Q: The target is the anti-sigma factor ChrR from Pseudomonadota: MSEFDGMIDGSVTGSQYVRSVRQPWEPTELPGFWLKRLYENYQRGEKTWLMKVDPGAVSDAHAHDEFEQFYVLEGRLIDDSGVLEAGDFVCRAPGDMHSARSDDGALVLLVYTRHDPSSDNG

The starting nanobody, numbered sequentially, is: QVQLVESGGGLVQAGGSLRLSCAASGSFFMGMSMGWYRQAPGKQRELVAAIRVSGTPLYADSVKGRFTLSRDNAKNTVYLQMNSLKPEDTAVYYCNVHSFIPYWGQGTQVTVSS

Computed backbone of the complex, before any changes:
Amino acid sequence: MSEFDGMIDGSVTGSQYVRSVRQPWEPTELPGFWLKRLYENYQRGEKTWLMKVDPGAVSDAHAHDEFEQFYVLEGRLIDDSGVLEAGDFVCRAPGDMHSARSDDGALVLLVYTRHDPSSDNG
Amino acid sequence: QVQLVESGGGLVQAGGSLRLSCAASGSFFMGMSMGWYRQAPGKQRELVAAIRVSGTPLYADSVKGRFTLSRDNAKNTVYLQMNSLKPEDTAVYYCNVHSFIPYWGQGTQVTVSS
Repeated sequence: MSEFDGMIDGSVTGSQYVRSVRQPWEPTELPGFWLKRLYENYQRGEKTWLMKVDPGAVSDAHAHDEFEQFYVLEGRLIDDSGVLEAGDFVCRAPGDMHSARSDDGALVLLVYTRHDPSSDNG
Repeated sequence: QVQLVESGGGLVQAGGSLRLSCAASGSFFMGMSMGWYRQAPGKQRELVAAIRVSGTPLYADSVKGRFTLSRDNAKNTVYLQMNSLKPEDTAVYYCNVHSFIPYWGQGTQVTVSS
């Protein structure tokens, strides 16, 4: 008997729970940036991740194809526009270039949603 | 930085088969999930199949039973075996690494004639 991956994958019926404290941190392509995948629905373009940033970690400038929302749970994250402390929230439009670093480490909740092209008819 | 190279697209008759390959290069590959997406003209890009590092492959309902996703970790390559192809499978197929920074290949055209 094996446990599930610890994340919700696909459509949700009723309530489904993730016990993120039991999930291992997954490495990313960026040294010092780690993820726990909480929810992904590839069909809908929806992702919710927990990200840990090690002290001193730095990312180069990058952009995402989705609307990015993140909330700082612990520590501090520094981007091109300033300092984000615990309790701060950011919404980034698709294609917005940004970098990130943390001097003392940070924990962030990340939510991505796919941009609906039909809503861009402006 | 990750680089992705897709190959294996082409023109095929309905009922035929194609095998797509996506080779990933860069400093880190084994910790990343990968997937195949497709986009037909005038349509949104849609998921075809995805495989996580530790998980079972998952497939769009429209391709279940016809497409098989596999991974060769020694070659850092993901394969999409497409059988029983239909004209509605015609699209540009893109490989994507489900990393923190999204990396996409250039795409490979699959055309299924009736």

A: All structures and binding effects here are model predictions, not experimental findings.

Q: What does p.His98Thr do in the binder's CDR3?

A: The mutant is expected to be a weaker binder than the starting sequence, which stays as the parent. Neither has a reliably modelled position on the target, so contacts cannot explain the difference.

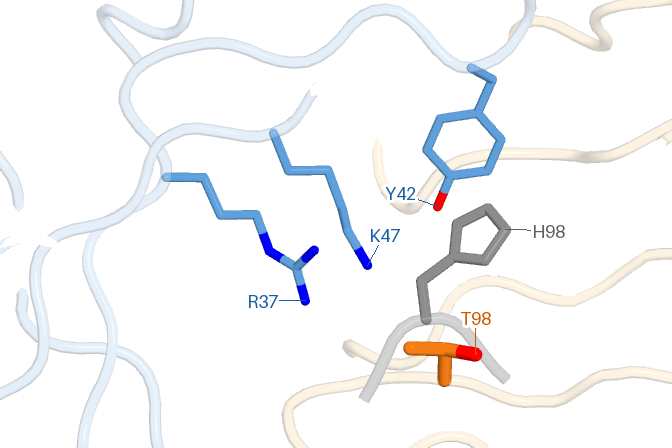
Binder p.His98Thr near target Arg37, Tyr42 and Lys47, with the old side chain gray, the new one orange and target residues blue. Throughout, dashed lines are the polar contacts of just the one model drawn; some don't hold up in repeat predictions, and the text doesn't count them.

Q: And p.Ile101Tyr, also in CDR3?

A: This is expected to be a much stronger binder, and it becomes the parent sequence. A defined pose emerges, with Tyr101 resting against target His62 and hydrogen bonding through its backbone to target Glu29. The flat ring may suit a histidine neighbour better than branched isoleucine does.

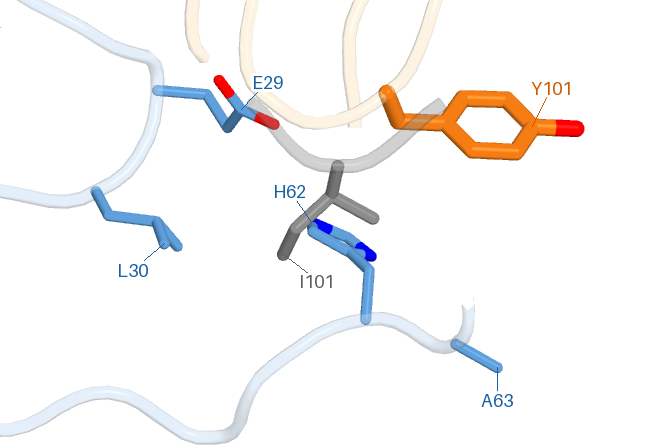
Binder p.Ile101Tyr with target Glu29, Leu30, His62 and Ala63.

Q: With Tyr101 in place, what about p.His98Asp?

A: A much stronger binder is expected, so the parent sequence now carries both replacements. Asp98 keeps histidine's backbone hydrogen bond to target Arg37, turns a hydrogen bond with target Lys47 into a salt bridge, and lies against target Trp49. The charge pairing probably outweighs repulsion from nearby target Glu40. Binder Phe100 also trades contact with target Leu35 and Trp49 for His62.

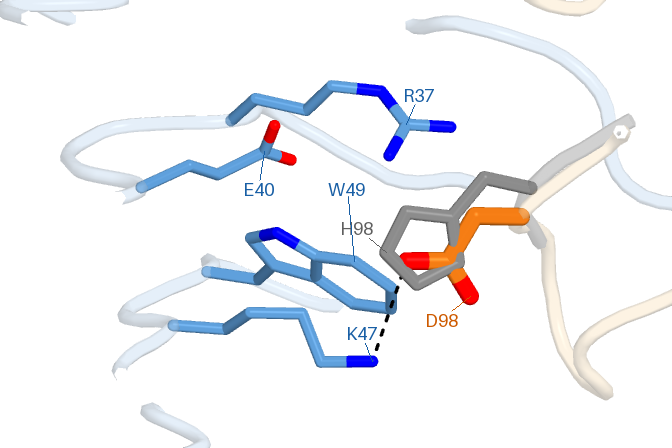
Binder p.His98Asp with target Arg37, Glu40, Lys47 and Trp49.

Q: How does p.Ser99Thr fare, next along CDR3?

A: It is expected to be a much weaker binder. Ser99 hydrogen bonds to target Glu29, whereas threonine touches target Leu35 instead, perhaps because its methyl group reorients the hydroxyl. Binder Asp98 gains a salt bridge to target Arg37, but binder Ser54 loses a hydrogen bond to target Asp5.

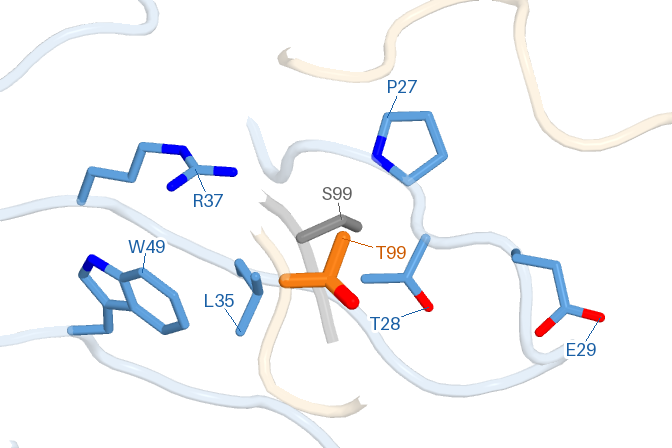
Binder p.Ser99Thr with target Glu29, Leu35 and Arg37.

Q: What about p.Ser99Leu?

A: Again the expectation is a far weaker binder, this time without a dependable pose. Leucine is bulkier and cannot supply serine's side-chain hydrogen bond to target Glu29.

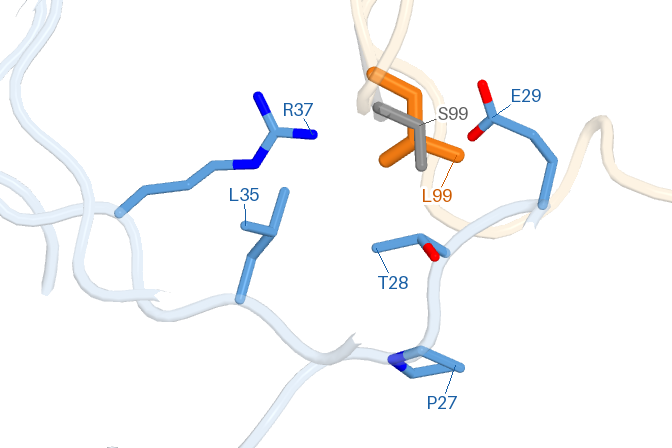
Binder p.Ser99Leu with target Thr28, Glu29 and Leu35.

Q: And the smaller p.Ser99Ala?

A: This too is expected to be a much weaker binder, with no settled pose. Alanine removes only the hydroxyl, so bulk alone cannot explain these losses. Together, the three mutants suggest that a well-placed bond to target Glu29 matters, and Ser99 stays.

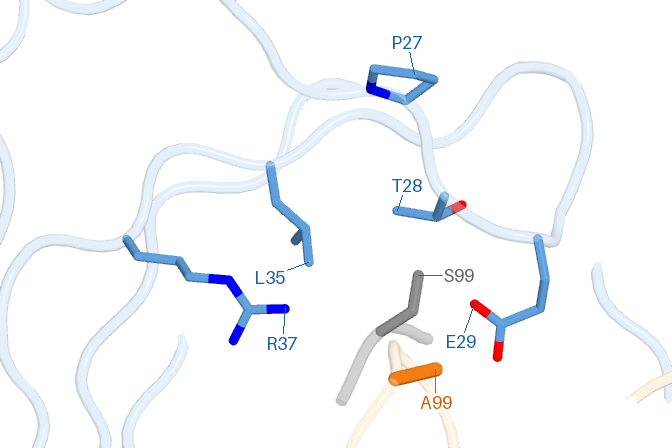
Binder p.Ser99Ala with target Thr28, Glu29 and Leu35.

Q: In CDR1, what follows from p.Phe29Tyr?

A: The mutant is expected to be a far weaker binder. Binder Phe29 lies against target Pro27 and Glu29. Tyrosine hydrogen bonds to the Pro27 backbone and touches Pro27 and Thr28, but the nanobody shifts. Binder Met32 loses those same two residues, and binder Ser33 loses its backbone bond to target Glu26, which may cost more than the new bond returns.

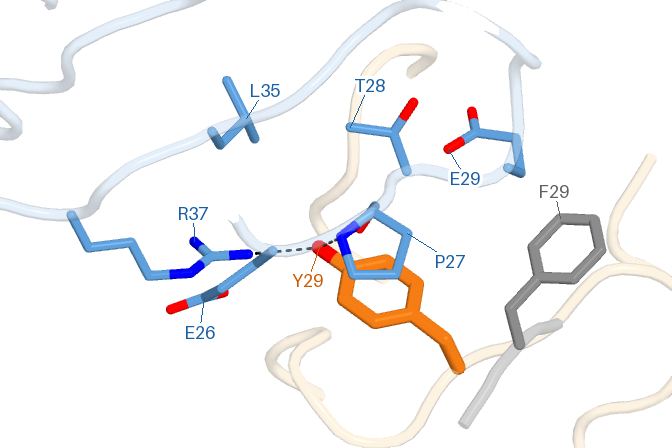
Binder p.Phe29Tyr with target Glu26, Pro27, Thr28 and Glu29.

Q: What does p.Ser33Ala do in the same loop?

A: It yields what is expected to be a much weaker binder. Binder Ser33 hydrogen bonds to target Glu26 and Arg37, with a further backbone bond to Glu26. Alanine makes none of these and sits against target Tyr42 in a shifted pose, suggesting that the hydroxyl helps hold CDR1 in place.

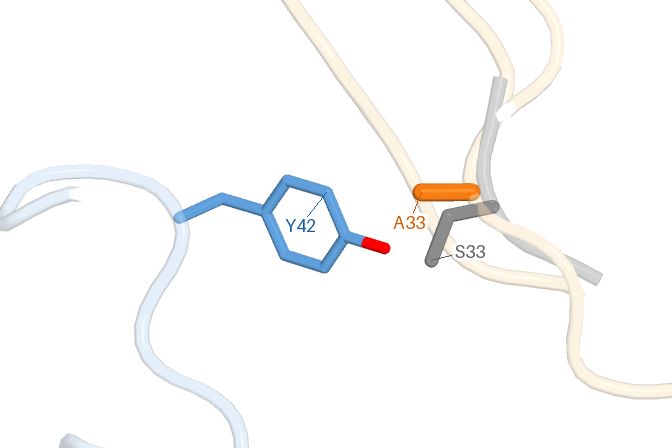
Binder p.Ser33Ala near target Tyr42, with the old binder overlaid on the new pose.

Q: How about p.Phe29Ile?

A: A far weaker binder is expected. Isoleucine makes no lasting target contact, and the pose moves. Binder Phe28 takes over against target Pro27, but binder Ser33 loses its bonds to target Glu26. Considering tyrosine as well, the site seems to favor a plain aromatic ring.

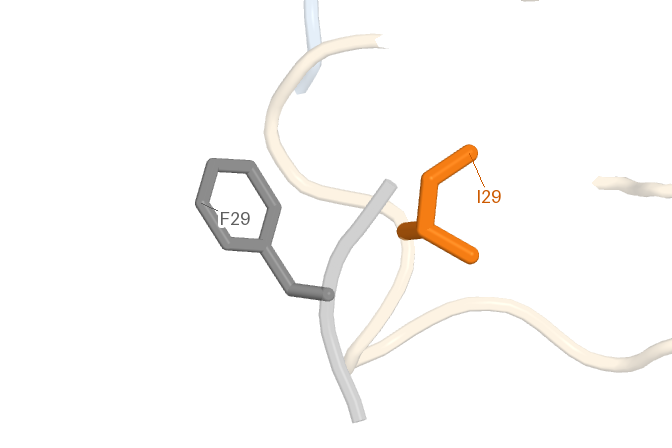
Binder p.Phe29Ile, with the old binder overlaid on the new pose and no target residue close enough to draw.

Q: What happens with p.Arg52Val in CDR2?

A: This mutant is expected to be a much weaker binder, and its placement becomes uncertain. Arg52 forms a salt bridge with target Glu40 and lies against target Asp5 and Arg37, despite sharing the latter's charge. Valine has neither the reach nor the charge, which probably explains the loss.

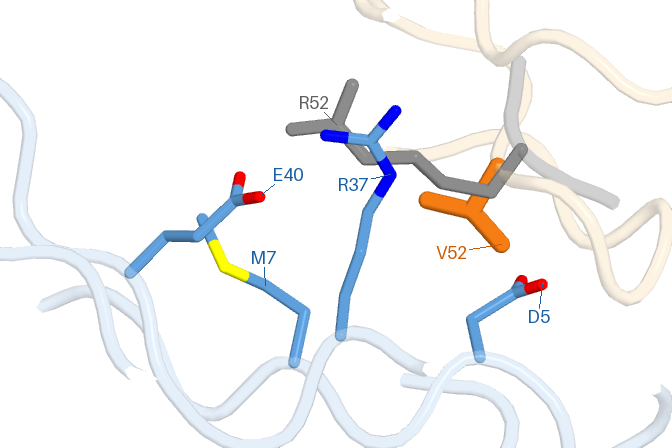
Binder p.Arg52Val overlaid on the parent's pose, with target Asp5, Met7, Arg37 and Glu40.

Q: And p.Ser33Thr in CDR1?

A: It is expected to be a far weaker binder. Threonine keeps a hydroxyl but bonds to target Tyr42 instead of Glu26 and Arg37. The nanobody shifts, and binder Met32 leaves target Pro27 and Thr28. A hydroxyl apparently is not enough when a methyl branch accompanies it.

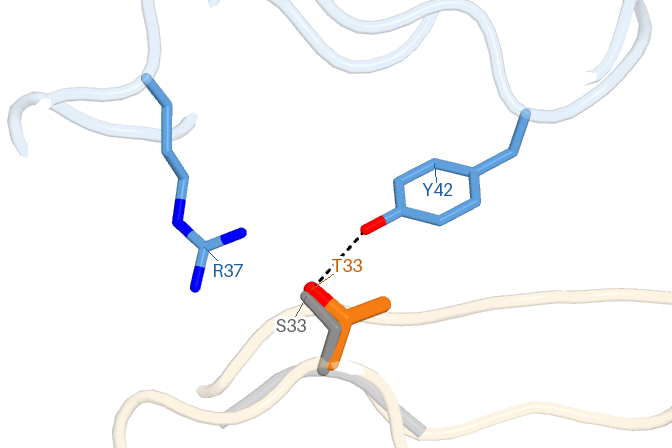
Binder p.Ser33Thr near target Arg37 and Tyr42, with the old binder overlaid on the new pose.

Q: What does p.Phe100Trp do in CDR3?

A: The expected result is a much weaker binder. Binder Phe100 nestles among target Leu30, Phe33, Met51, Ser59 and His62. Tryptophan keeps these and reaches target Ala100 and Leu110, but loses the backbone bond to target Glu29. The pose shifts and binder Ser33 releases target Glu26, so the larger ring may fit only at the expense of other contacts.

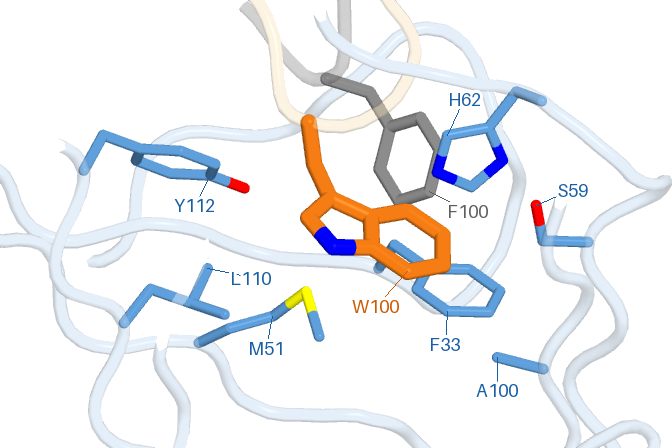
Binder p.Phe100Trp with target Phe33, Met51, His62, Ala100 and Leu110.

Q: And p.Phe100Leu?

A: This is expected to be a weaker binder, though the drop is smaller than with tryptophan. Leucine keeps the backbone bond to target Glu29 and contact with Leu30 and Phe33, but exchanges target Met51, Ser59 and His62 for Thr28 and Leu35. It probably fills this largely hydrophobic patch less completely.

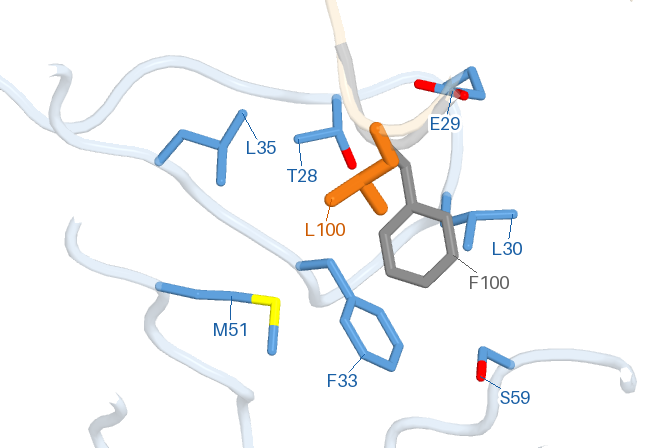
Binder p.Phe100Leu with target Thr28, Leu30, Phe33, Leu35 and Met51.

Q: Back in CDR1, what about p.Ser33Val?

A: A weaker binder is expected. Valine gives up the bonds to target Glu26 and Arg37 and leans on target Ile8 and Tyr42 in a shifted pose. All three replacements here lose serine's bonds, though the contacts do not clearly show why valine costs least.

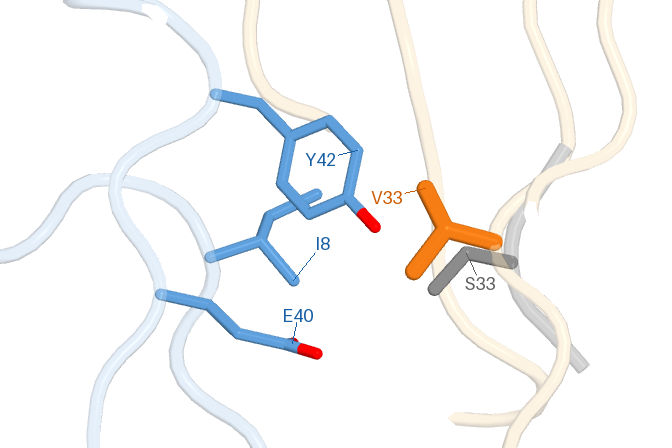
Binder p.Ser33Val near target Ile8, Glu40 and Tyr42, with the old binder overlaid on the new pose.

Q: How does p.Tyr103Arg fare at the end of CDR3?

A: It is expected to be a much weaker binder, with no reliable pose. Tyr103 both lies against target Glu29 and hydrogen bonds to it. Arginine could in principle pair with that glutamate, but its flexible chain may be a poor substitute for a rigid ring that positions a hydroxyl.

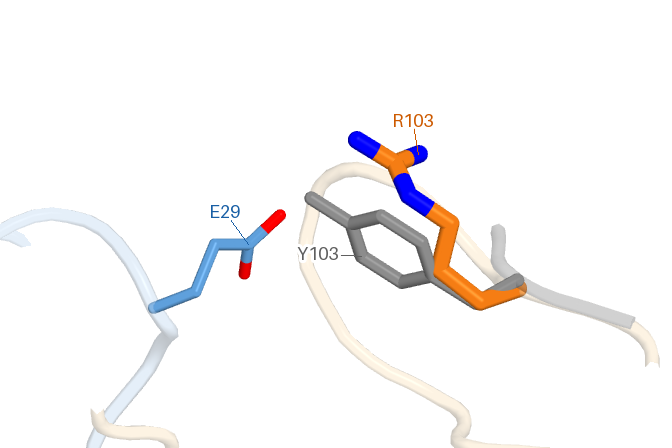
Binder p.Tyr103Arg overlaid on the parent's pose, with target Glu29.

Q: And p.Tyr103Ile?

A: Here too, a far weaker binder is expected. Isoleucine only grazes target Glu29 and cannot bond to it through its side chain. Binder Phe29 also loses contact with that glutamate, suggesting that Tyr103 helps organize the surrounding interface.

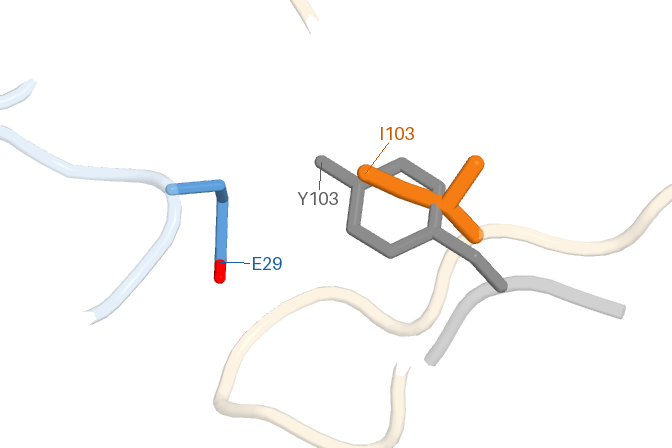
Binder p.Tyr103Ile with target Glu29.

Q: What does p.Tyr101Asn do in CDR3?

A: The mutant is expected to be a weaker binder than the parent sequence. Asparagine keeps the backbone bond to target Glu29 and adds a side-chain bond, but loses contact with target His62. Binder Phe100 loses both His62 and its own backbone bond to Glu29. The tyrosine ring thus seems worth more than the added bond.

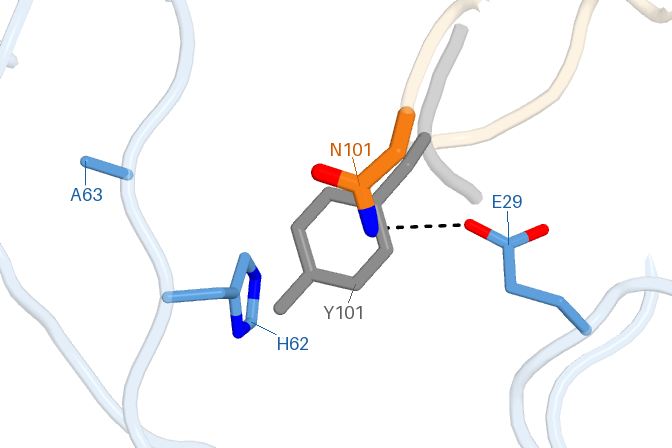
Binder p.Tyr101Asn with target Glu29, His62 and Ala63.

Q: Which design comes out best overall?

A: The one carrying p.His98Asp and p.Ile101Tyr is expected to be a much stronger binder than the start, although its modelled interface is only moderately certain.

Its sequence is: QVQLVESGGGLVQAGGSLRLSCAASGSFFMGMSMGWYRQAPGKQRELVAAIRVSGTPLYADSVKGRFTLSRDNAKNTVYLQMNSLKPEDTAVYYCNVDSFYPYWGQGTQVTVSS

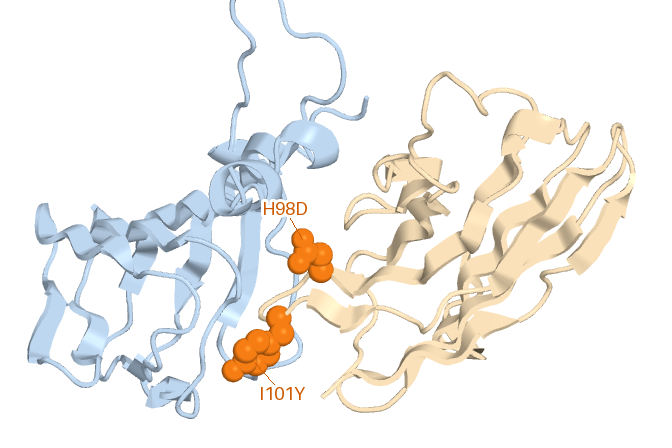
The final complex, with the target pale blue, the binder pale orange and the side chains of p.His98Asp and p.Ile101Tyr as orange spheres.

Q: What does this target want from a binder?

A: The predictions favor a CDR3 that surrounds target Glu29 with hydrogen bonds, from the side chains of binder Ser99 and Tyr103 and the backbone of Phe100 and Tyr101. They favor phenylalanine at binder position 100 for the patch around target Leu30, Phe33 and Met51, and tyrosine at 101 against target His62.

Charge pairing is also favored, with binder Asp98 meeting target Lys47 and binder Arg52 meeting target Glu40. In CDR1, the preference is for Phe29 against target Pro27 and a small, unbranched Ser33 bridging target Glu26 and Arg37. Binder Tyr37, Arg45 and Trp104 add framework contacts with target Tyr42, though their importance is untested.

The predictions argue against branching or removing the hydroxyl at either serine, enlarging the rings at binder positions 29 and 100, and swapping these aromatic residues for non-aromatic ones. New contacts tend not to pay when they displace the existing network.